User: What is the target, and what are we starting from?

Target: MEFTGIITKTSTQNFEATYQKLKSIIDNNPNLNIMLELDHQANAAKNGLDLRPTRIIVFGNPKLGTPLMQNAQTIGLDLPQKVLVHEDADGTVKVSYNDPLYLKDRHGLSESEEVLSKVVGALDKITSAATEA

Starting nanobody: QVQLVESGGGLVQPGGSLRLSCAASGIIFDGRNIGWYRQAPGKQRELVARSASGDRAYYADSVKGRFTISRDNDKSTVYLQMNSLKPEDTAVYYCNIIVGYRRGYGAEYSWGQGTQVTVSS

A model of the two together, with the target as the first chain:
Amino acid sequence: MEFTGIITKTSTQNFEATYQKLKSIIDNNPNLNIMLELDHQANAAKNGLDLRPTRIIVFGNPKLGTPLMQNAQTIGLDLPQKVLVHEDADGTVKVSYNDPLYLKDRHGLSESEEVLSKVVGALDKITSAATEA
Amino acid sequence: QVQLVESGGGLVQPGGSLRLSCAASGIIFDGRNIGWYRQAPGKQRELVARSASGDRAYYADSVKGRFTISRDNDKSTVYLQMNSLKPEDTAVYYCNIIVGYRRGYGAEYSWGQGTQVTVSS
Repeated sequence: MEFTGIITKTSTQNFEATYQKLKSIIDNNPNLNIMLELDHQANAAKNGLDLRPTRIIVFGNPKLGTPLMQNAQTIGLDLPQKVLVHEDADGTVKVSYNDPLYLKDRHGLSESEEVLSKVVGALDKITSAATEA
Repeated sequence: QVQLVESGGGLVQPGGSLRLSCAASGIIFDGRNIGWYRQAPGKQRELVARSASGDRAYYADSVKGRFTISRDNDKSTVYLQMNSLKPEDTAVYYCNIIVGYRRGYGAEYSWGQGTQVTVSS
């Protein structure tokens, strides 16, 4: 199932293998900093609620984010970039993230094509590598 | 080439048990989710069980409490222990693995050839 503005890929690996590979790819990139990891399943469990494995990693590079915010400051709502790893009801593992081209339209970006192209390529490479065995 | 070979099917009386095996080759098995599906005559193929990280597993409601999935990474094999079998469990059972993803078309699977389970008095 596809949703507007969300890119989703199916992983060949289980949840923990997928997440750890994603994290390793980001950690090994000198241009990226991990800013937050949030375990939605753990948070649900603290409140007695059942949630399938769901974890998000938030990361960025101010050299890419700042020019986008200079063009349209409201894109700060959607930055830094983030990737969600989640397990479906049938046990398949998905990786989802915001489509940067949707964000372009959402925030009315007009002068950021080169930066957006870099963001599109980086997210595609990172998530493809994380979902391949 | 990914290859999956199911075995362990057969004829069993209601209330009986069977253990199915799915042996995998041509892949790195560790870290992979293997699913068991079944298809009864005239029906769509349905998920029965799927292995997940850390001993978690997913089961169809119709088999919860009766079927148990397990794996042996050293043997590259996934098992489906089927207890308290009912006539409605009669089907060809298949295992599968996700081998890729194609945007717009979804996950790409590799399937075994299947093993017949027949539950009849």

Expert: The target is a DUF302 domain-containing protein from Bacteroidota, possibly just one domain of it. The site spans its N-terminal strand, neighboring strands and loops, and parts of two helices. The starting nanobody has no reliable pose there. All structures and binding changes here are computed, and none is an experimental observation. Numbering runs sequentially along each chain rather than by an antibody scheme.

User: What happens with Asn33 to Pro, in CDR1?

Expert: This candidate is inferior by the score to its parent, the best design so far. Neither has a dependable pose, so contacts cannot say why.

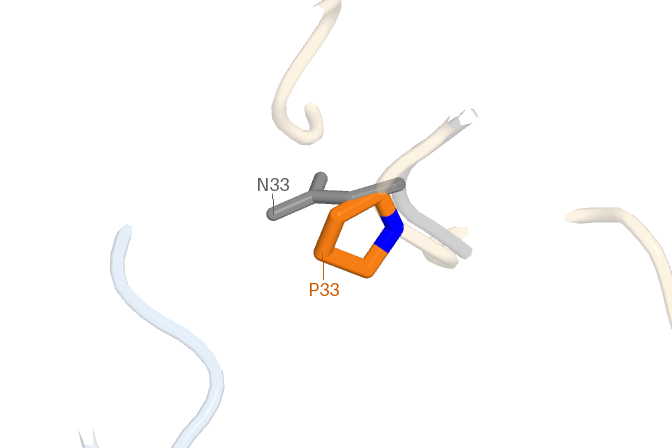
Asn33 to Pro, with the old binder laid onto the new pose, old side chain gray and new orange; target residues, blue in these views, are too distant to appear. Each close-up shows one of several predicted models, with close polar atoms joined by dashes; the text counts only contacts that most of the models share.

User: And Ser53 to Gly, in CDR2?

Expert: The calculation disfavors it. The pose remains uncertain, leaving the loss unexplained.

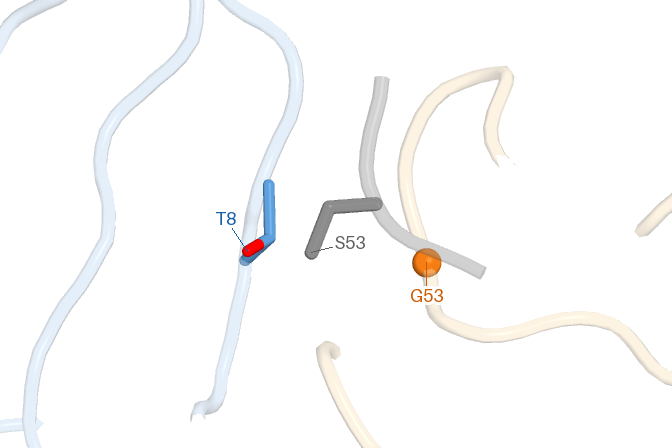
Ser53 to Gly near target Thr8, with the old binder laid onto the new pose.

User: What about Ala52 to Leu, next door?

Expert: It is predicted to bind more tightly and becomes the parent. A credible pose emerges, with Leu52 resting against target Gly91. Glycine leaves its backbone exposed, and the longer leucine may reach that surface where alanine cannot.

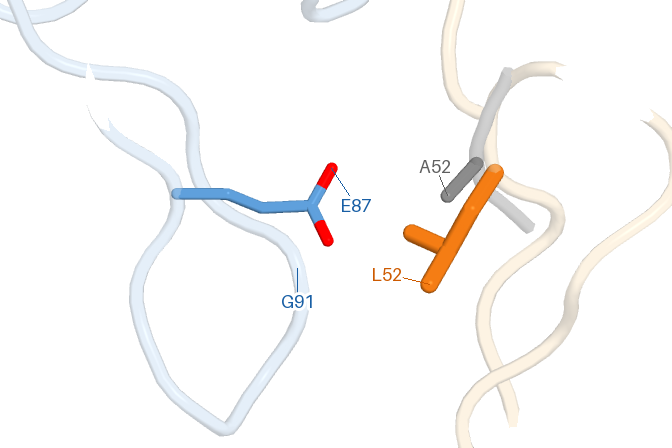
Ala52 to Leu, with target Glu87 and Gly91.

User: Suppose CDR3 takes Ile98 to Leu and Tyr101 to Leu.

Expert: That is far inferior by the score, and the pose becomes unreliable. In the parent, Ile98 touches target Thr12, while Tyr101 hydrogen-bonds to the backbone of target Thr8 and lies against Lys9 and Thr10. Leucine cannot supply that side-chain bond, but either mutation could be responsible.

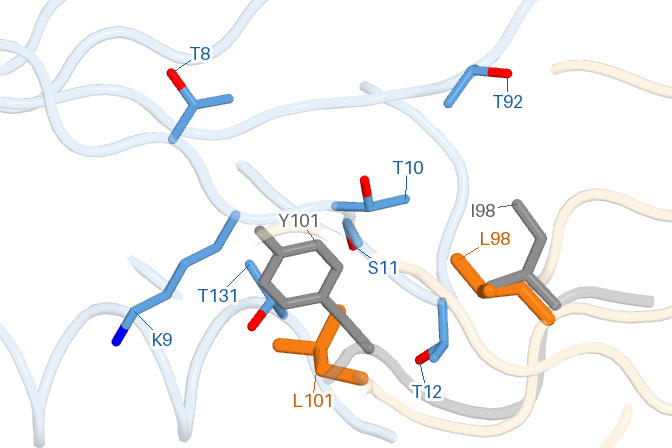
Ile98 to Leu and Tyr101 to Leu, with target Thr8, Lys9, Thr10 and Thr12.

User: How about Arg56 to Glu in CDR2, with Ile98 to Ser?

Expert: The pair is strongly disfavored by the calculation, with no trustworthy pose. Arg56 forms a salt bridge with target Glu87, which glutamate would repel, and serine offers less surface for target Thr12. Both could contribute.

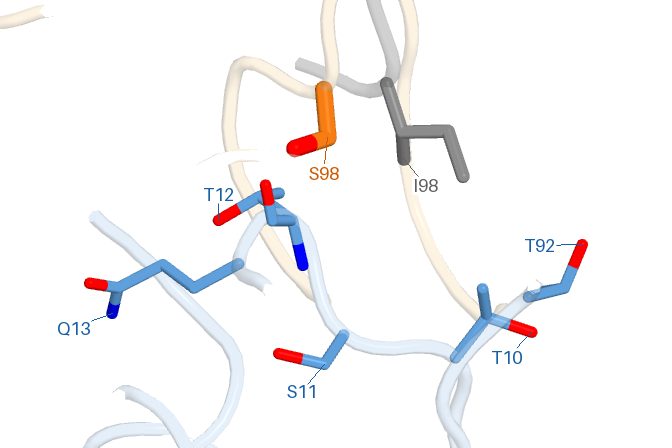
Ile98 to Ser near target Thr10, Thr12 and Thr92, with the candidate laid onto the parent's pose.

User: What of Gly31 to Asp and Asn33 to Gly, both in CDR1?

Expert: Predicted binding is much weaker, and the pose is uncertain. The parent's Gly31 makes a backbone-to-backbone hydrogen bond with target Asn14, while Asn33 touches that residue and bonds to the backbone of target Gly91. Glycine removes this bridging side chain, and aspartate may sit uncomfortably near target Glu16.

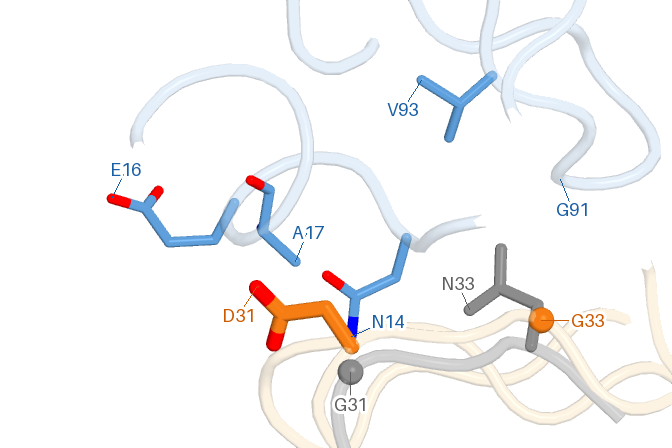
Gly31 to Asp and Asn33 to Gly near target Asn14, Glu16 and Gly91, with the candidate laid onto the parent's pose.

User: And Arg32 to Lys in CDR1, with Tyr101 to Gln?

Expert: The score is about level, so the parent stays. Lysine, like arginine, only grazes the target. Gln101 gives up tyrosine's contacts but hydrogen-bonds to target Thr131, and binder Tyr105 gains packing on target Met1, Thr8 and Lys94. These exchanges may cancel out.

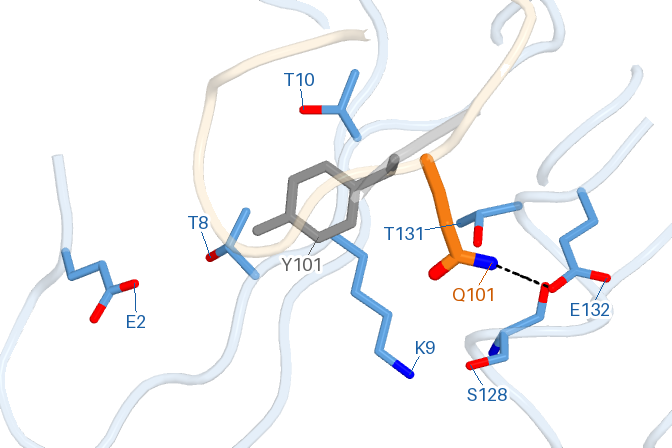
Tyr101 to Gln, with target Thr8, Lys9, Thr10 and Thr131.

User: What do Arg56 to Tyr and Tyr58 to Asp do in CDR2?

Expert: The calculation heavily disfavors them and finds no convincing pose. Tyr56 cannot keep the salt bridge to target Glu87. Asp58 replaces a ring lying against target Ala89 and Asp90, putting negative charge beside an acidic loop. Their separate costs are unknown.

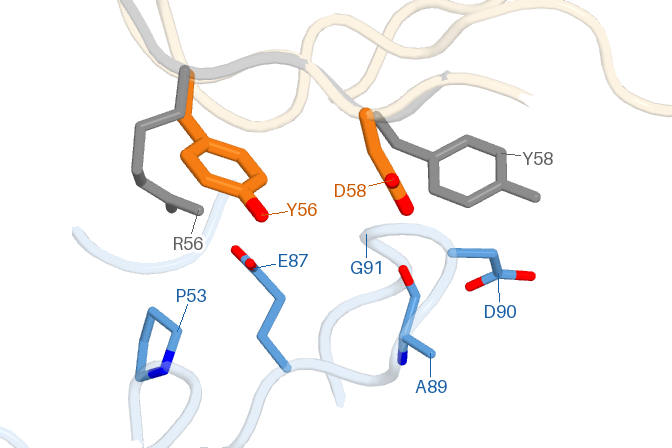
Arg56 to Tyr and Tyr58 to Asp near target Glu87, Ala89 and Asp90, with the candidate laid onto the parent's pose.

User: How does Gly31 to Asn with Tyr101 to Arg fare?

Expert: It is superior by the score, and both mutations carry forward. Asn31 keeps the backbone bond to target Asn14, adds another hydrogen bond there and touches Ala17. Arg101 loses the bond to target Thr8 but still lies along Lys9 and Thr10, and gains a hydrogen bond to Ser128 and a salt bridge with Glu132. Those gains may outweigh its closeness to the positive Lys9, though neither mutation can claim the credit alone.

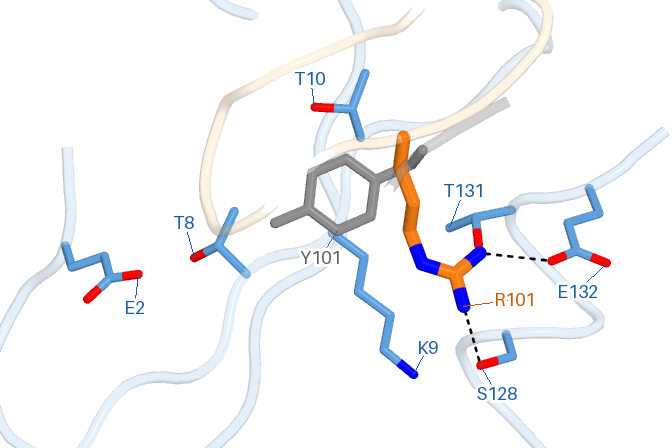
Tyr101 to Arg, with target Lys9, Thr10, Ser128 and Glu132.

User: What about Arg50 to Trp, in CDR2?

Expert: This candidate is predicted to bind far more weakly and lacks a reliable pose. Arg50 hydrogen-bonds to the backbone of target Asp90 and touches Gly91. A rigid, uncharged ring probably cannot reproduce that fit to the acidic loop.

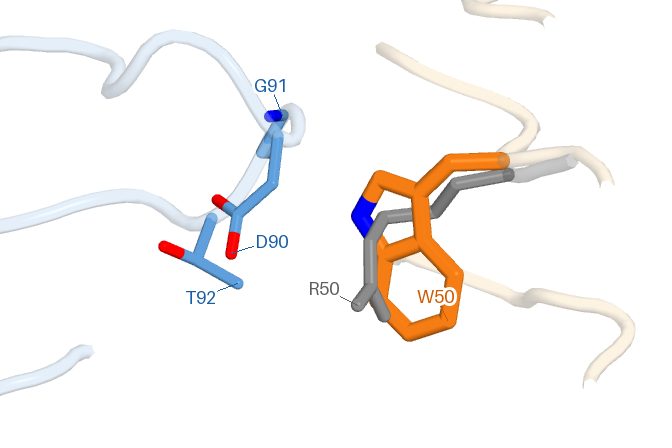
Arg50 to Trp near target Asp90, Gly91 and Thr92, with the candidate laid onto the parent's pose.

User: And Gly104 to Ala with Tyr105 to Ser, in CDR3?

Expert: The calculation shows no clear preference, and the parent stands. Ala104 meets target Glu2, which glycine only brushes. Ser105 loses tyrosine's contacts with target Met1 and Phe3 but keeps Thr8, Lys94 and the backbone bond to Thr10. Binder Arg101 also leaves target Ser128, apparently at little net cost.

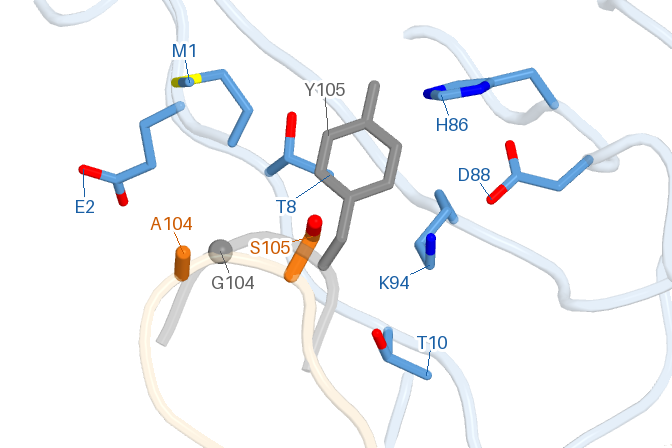
Gly104 to Ala and Tyr105 to Ser, with target Met1, Glu2, Thr8, Thr10 and Lys94.

User: Suppose Arg32 to Lys is paired with Tyr105 to Met.

Expert: Predicted binding is essentially unchanged, so neither is kept. Lys32 trades packing on target Thr12 and Gln13 for a bond to the Thr12 backbone. Met105 touches target Met1, Glu2 and Thr8, losing Phe3 and Lys94. Its backbone still bonds to target Thr10, suggesting that the ring at 105 is dispensable.

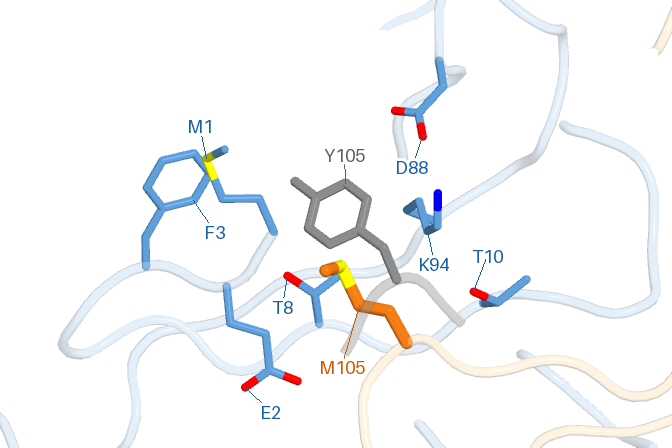
Tyr105 to Met, with target Met1, Glu2, Thr8 and Thr10.

User: What does Ile98 to Leu do by itself?

Expert: By the score it is far inferior, and the pose is no longer dependable. Ile98 nestles against target Thr10, Thr12 and Thr92. Leucine is the same size but branches farther from the backbone, so shape seems to matter. This mutation might also account for the earlier loss alongside Tyr101 to Leu.

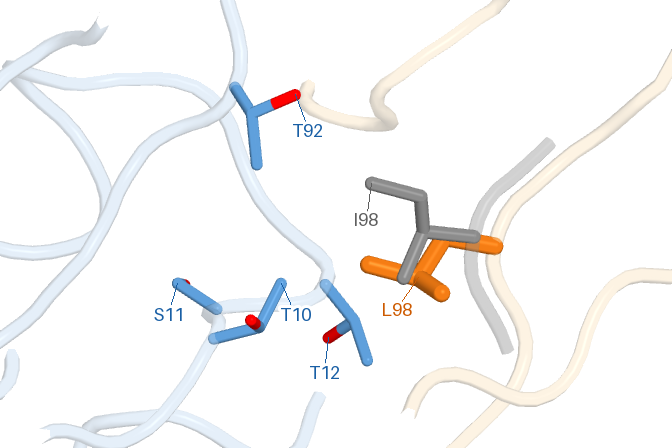
Ile98 to Leu, with target Thr10, Thr12 and Thr92.

User: How about Asn33 to Phe?

Expert: The calculation strongly disfavors it. Phe33 loses asparagine's bond to the target Gly91 backbone, yet touches target Thr12, Gln13, Asn14, Gly91, Thr92 and Val93. Nearby binder contacts rearrange, with Leu47 leaving target Asp90 and Arg50 gaining a salt bridge to it. The contacts do not clearly explain the drop, though the ring may crowd the site.

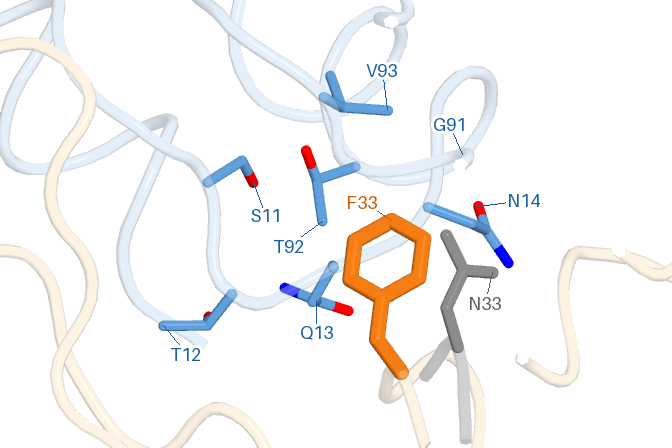
Asn33 to Phe, with target Thr12, Gln13, Asn14, Gly91, Thr92 and Val93.

User: And Tyr109 to Gly, in CDR3?

Expert: Much weaker binding is predicted, without a reliable pose. Tyr109 only skims target Thr92, which hardly accounts for that. It may instead support CDR3's shape, which glycine would loosen.

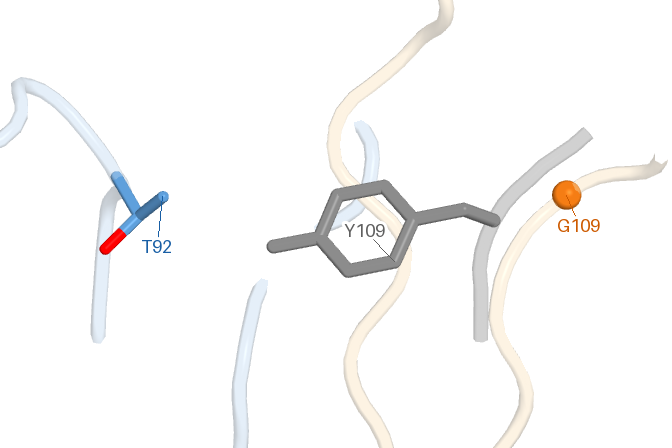
Tyr109 to Gly near target Thr92, with the candidate laid onto the parent's pose.

User: What happens with Asn33 to Leu?

Expert: It is favored by the calculation and becomes the parent. Leu33 also gives up the bond to target Gly91, but keeps contact with Asn14 and adds Gln13 and Thr92. Elsewhere, binder Arg32 and Arg101 gain packing on target Ala133 and Glu132 respectively, while Ile98 loses Thr10 and Thr92. The hydrogen bond thus looks expendable. Leucine may fill a space that phenylalanine overfills and that proline and glycine leave partly empty.

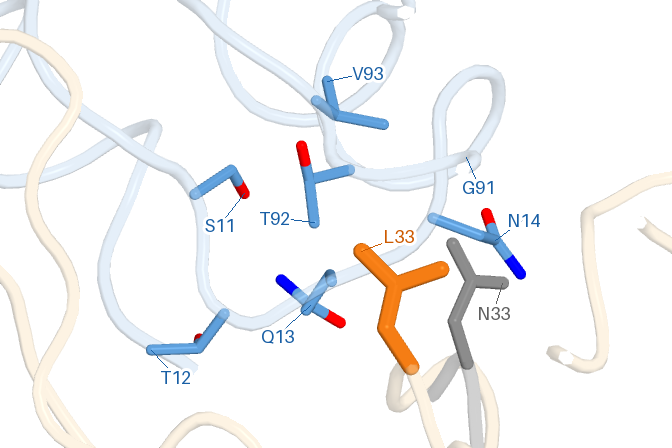
Asn33 to Leu, with target Gln13, Asn14, Gly91 and Thr92.

User: Which design is best overall?

Expert: That one, carrying Gly31 to Asn, Asn33 to Leu, Ala52 to Leu and Tyr101 to Arg. It is far superior to the start by the score, with a confidently modelled interface.

Its sequence is: QVQLVESGGGLVQPGGSLRLSCAASGIIFDNRLIGWYRQAPGKQRELVARSLSGDRAYYADSVKGRFTISRDNDKSTVYLQMNSLKPEDTAVYYCNIIVGRRRGYGAEYSWGQGTQVTVSS

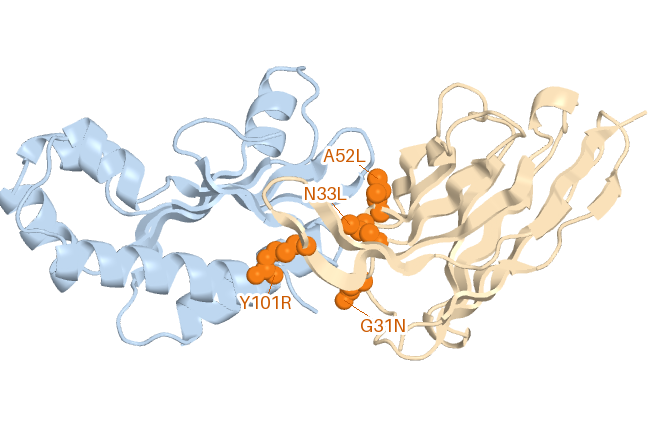
The final complex, with the target pale blue, the binder pale orange and side chains that differ from the start as orange spheres.

User: So what does this target want from a binder?

Expert: The predictions favor aliphatic side chains of particular shapes: Leu52 on target Gly91, Leu33 between target Asn14 and Thr92, and Ile98 on target Thr12. For the target's acidic stretch from Glu87 to Asp90, they favor keeping binder Arg50, Arg56 and Tyr58, although the last two are only changed in combinations. Binder Asn31 and Arg101 are favored as a pair, offering hydrogen bonding to target Asn14 and a positive charge for Glu132.

Binder positions 32, 104 and 105 appear tolerant, with the backbone of 105 holding target Thr10 throughout. The predictions argue against aromatic bulk at binder 33 or 50, replacing Ile98 even with leucine, reducing Tyr109 to glycine and, more tentatively, placing acidic side chains opposite the target's acidic loop.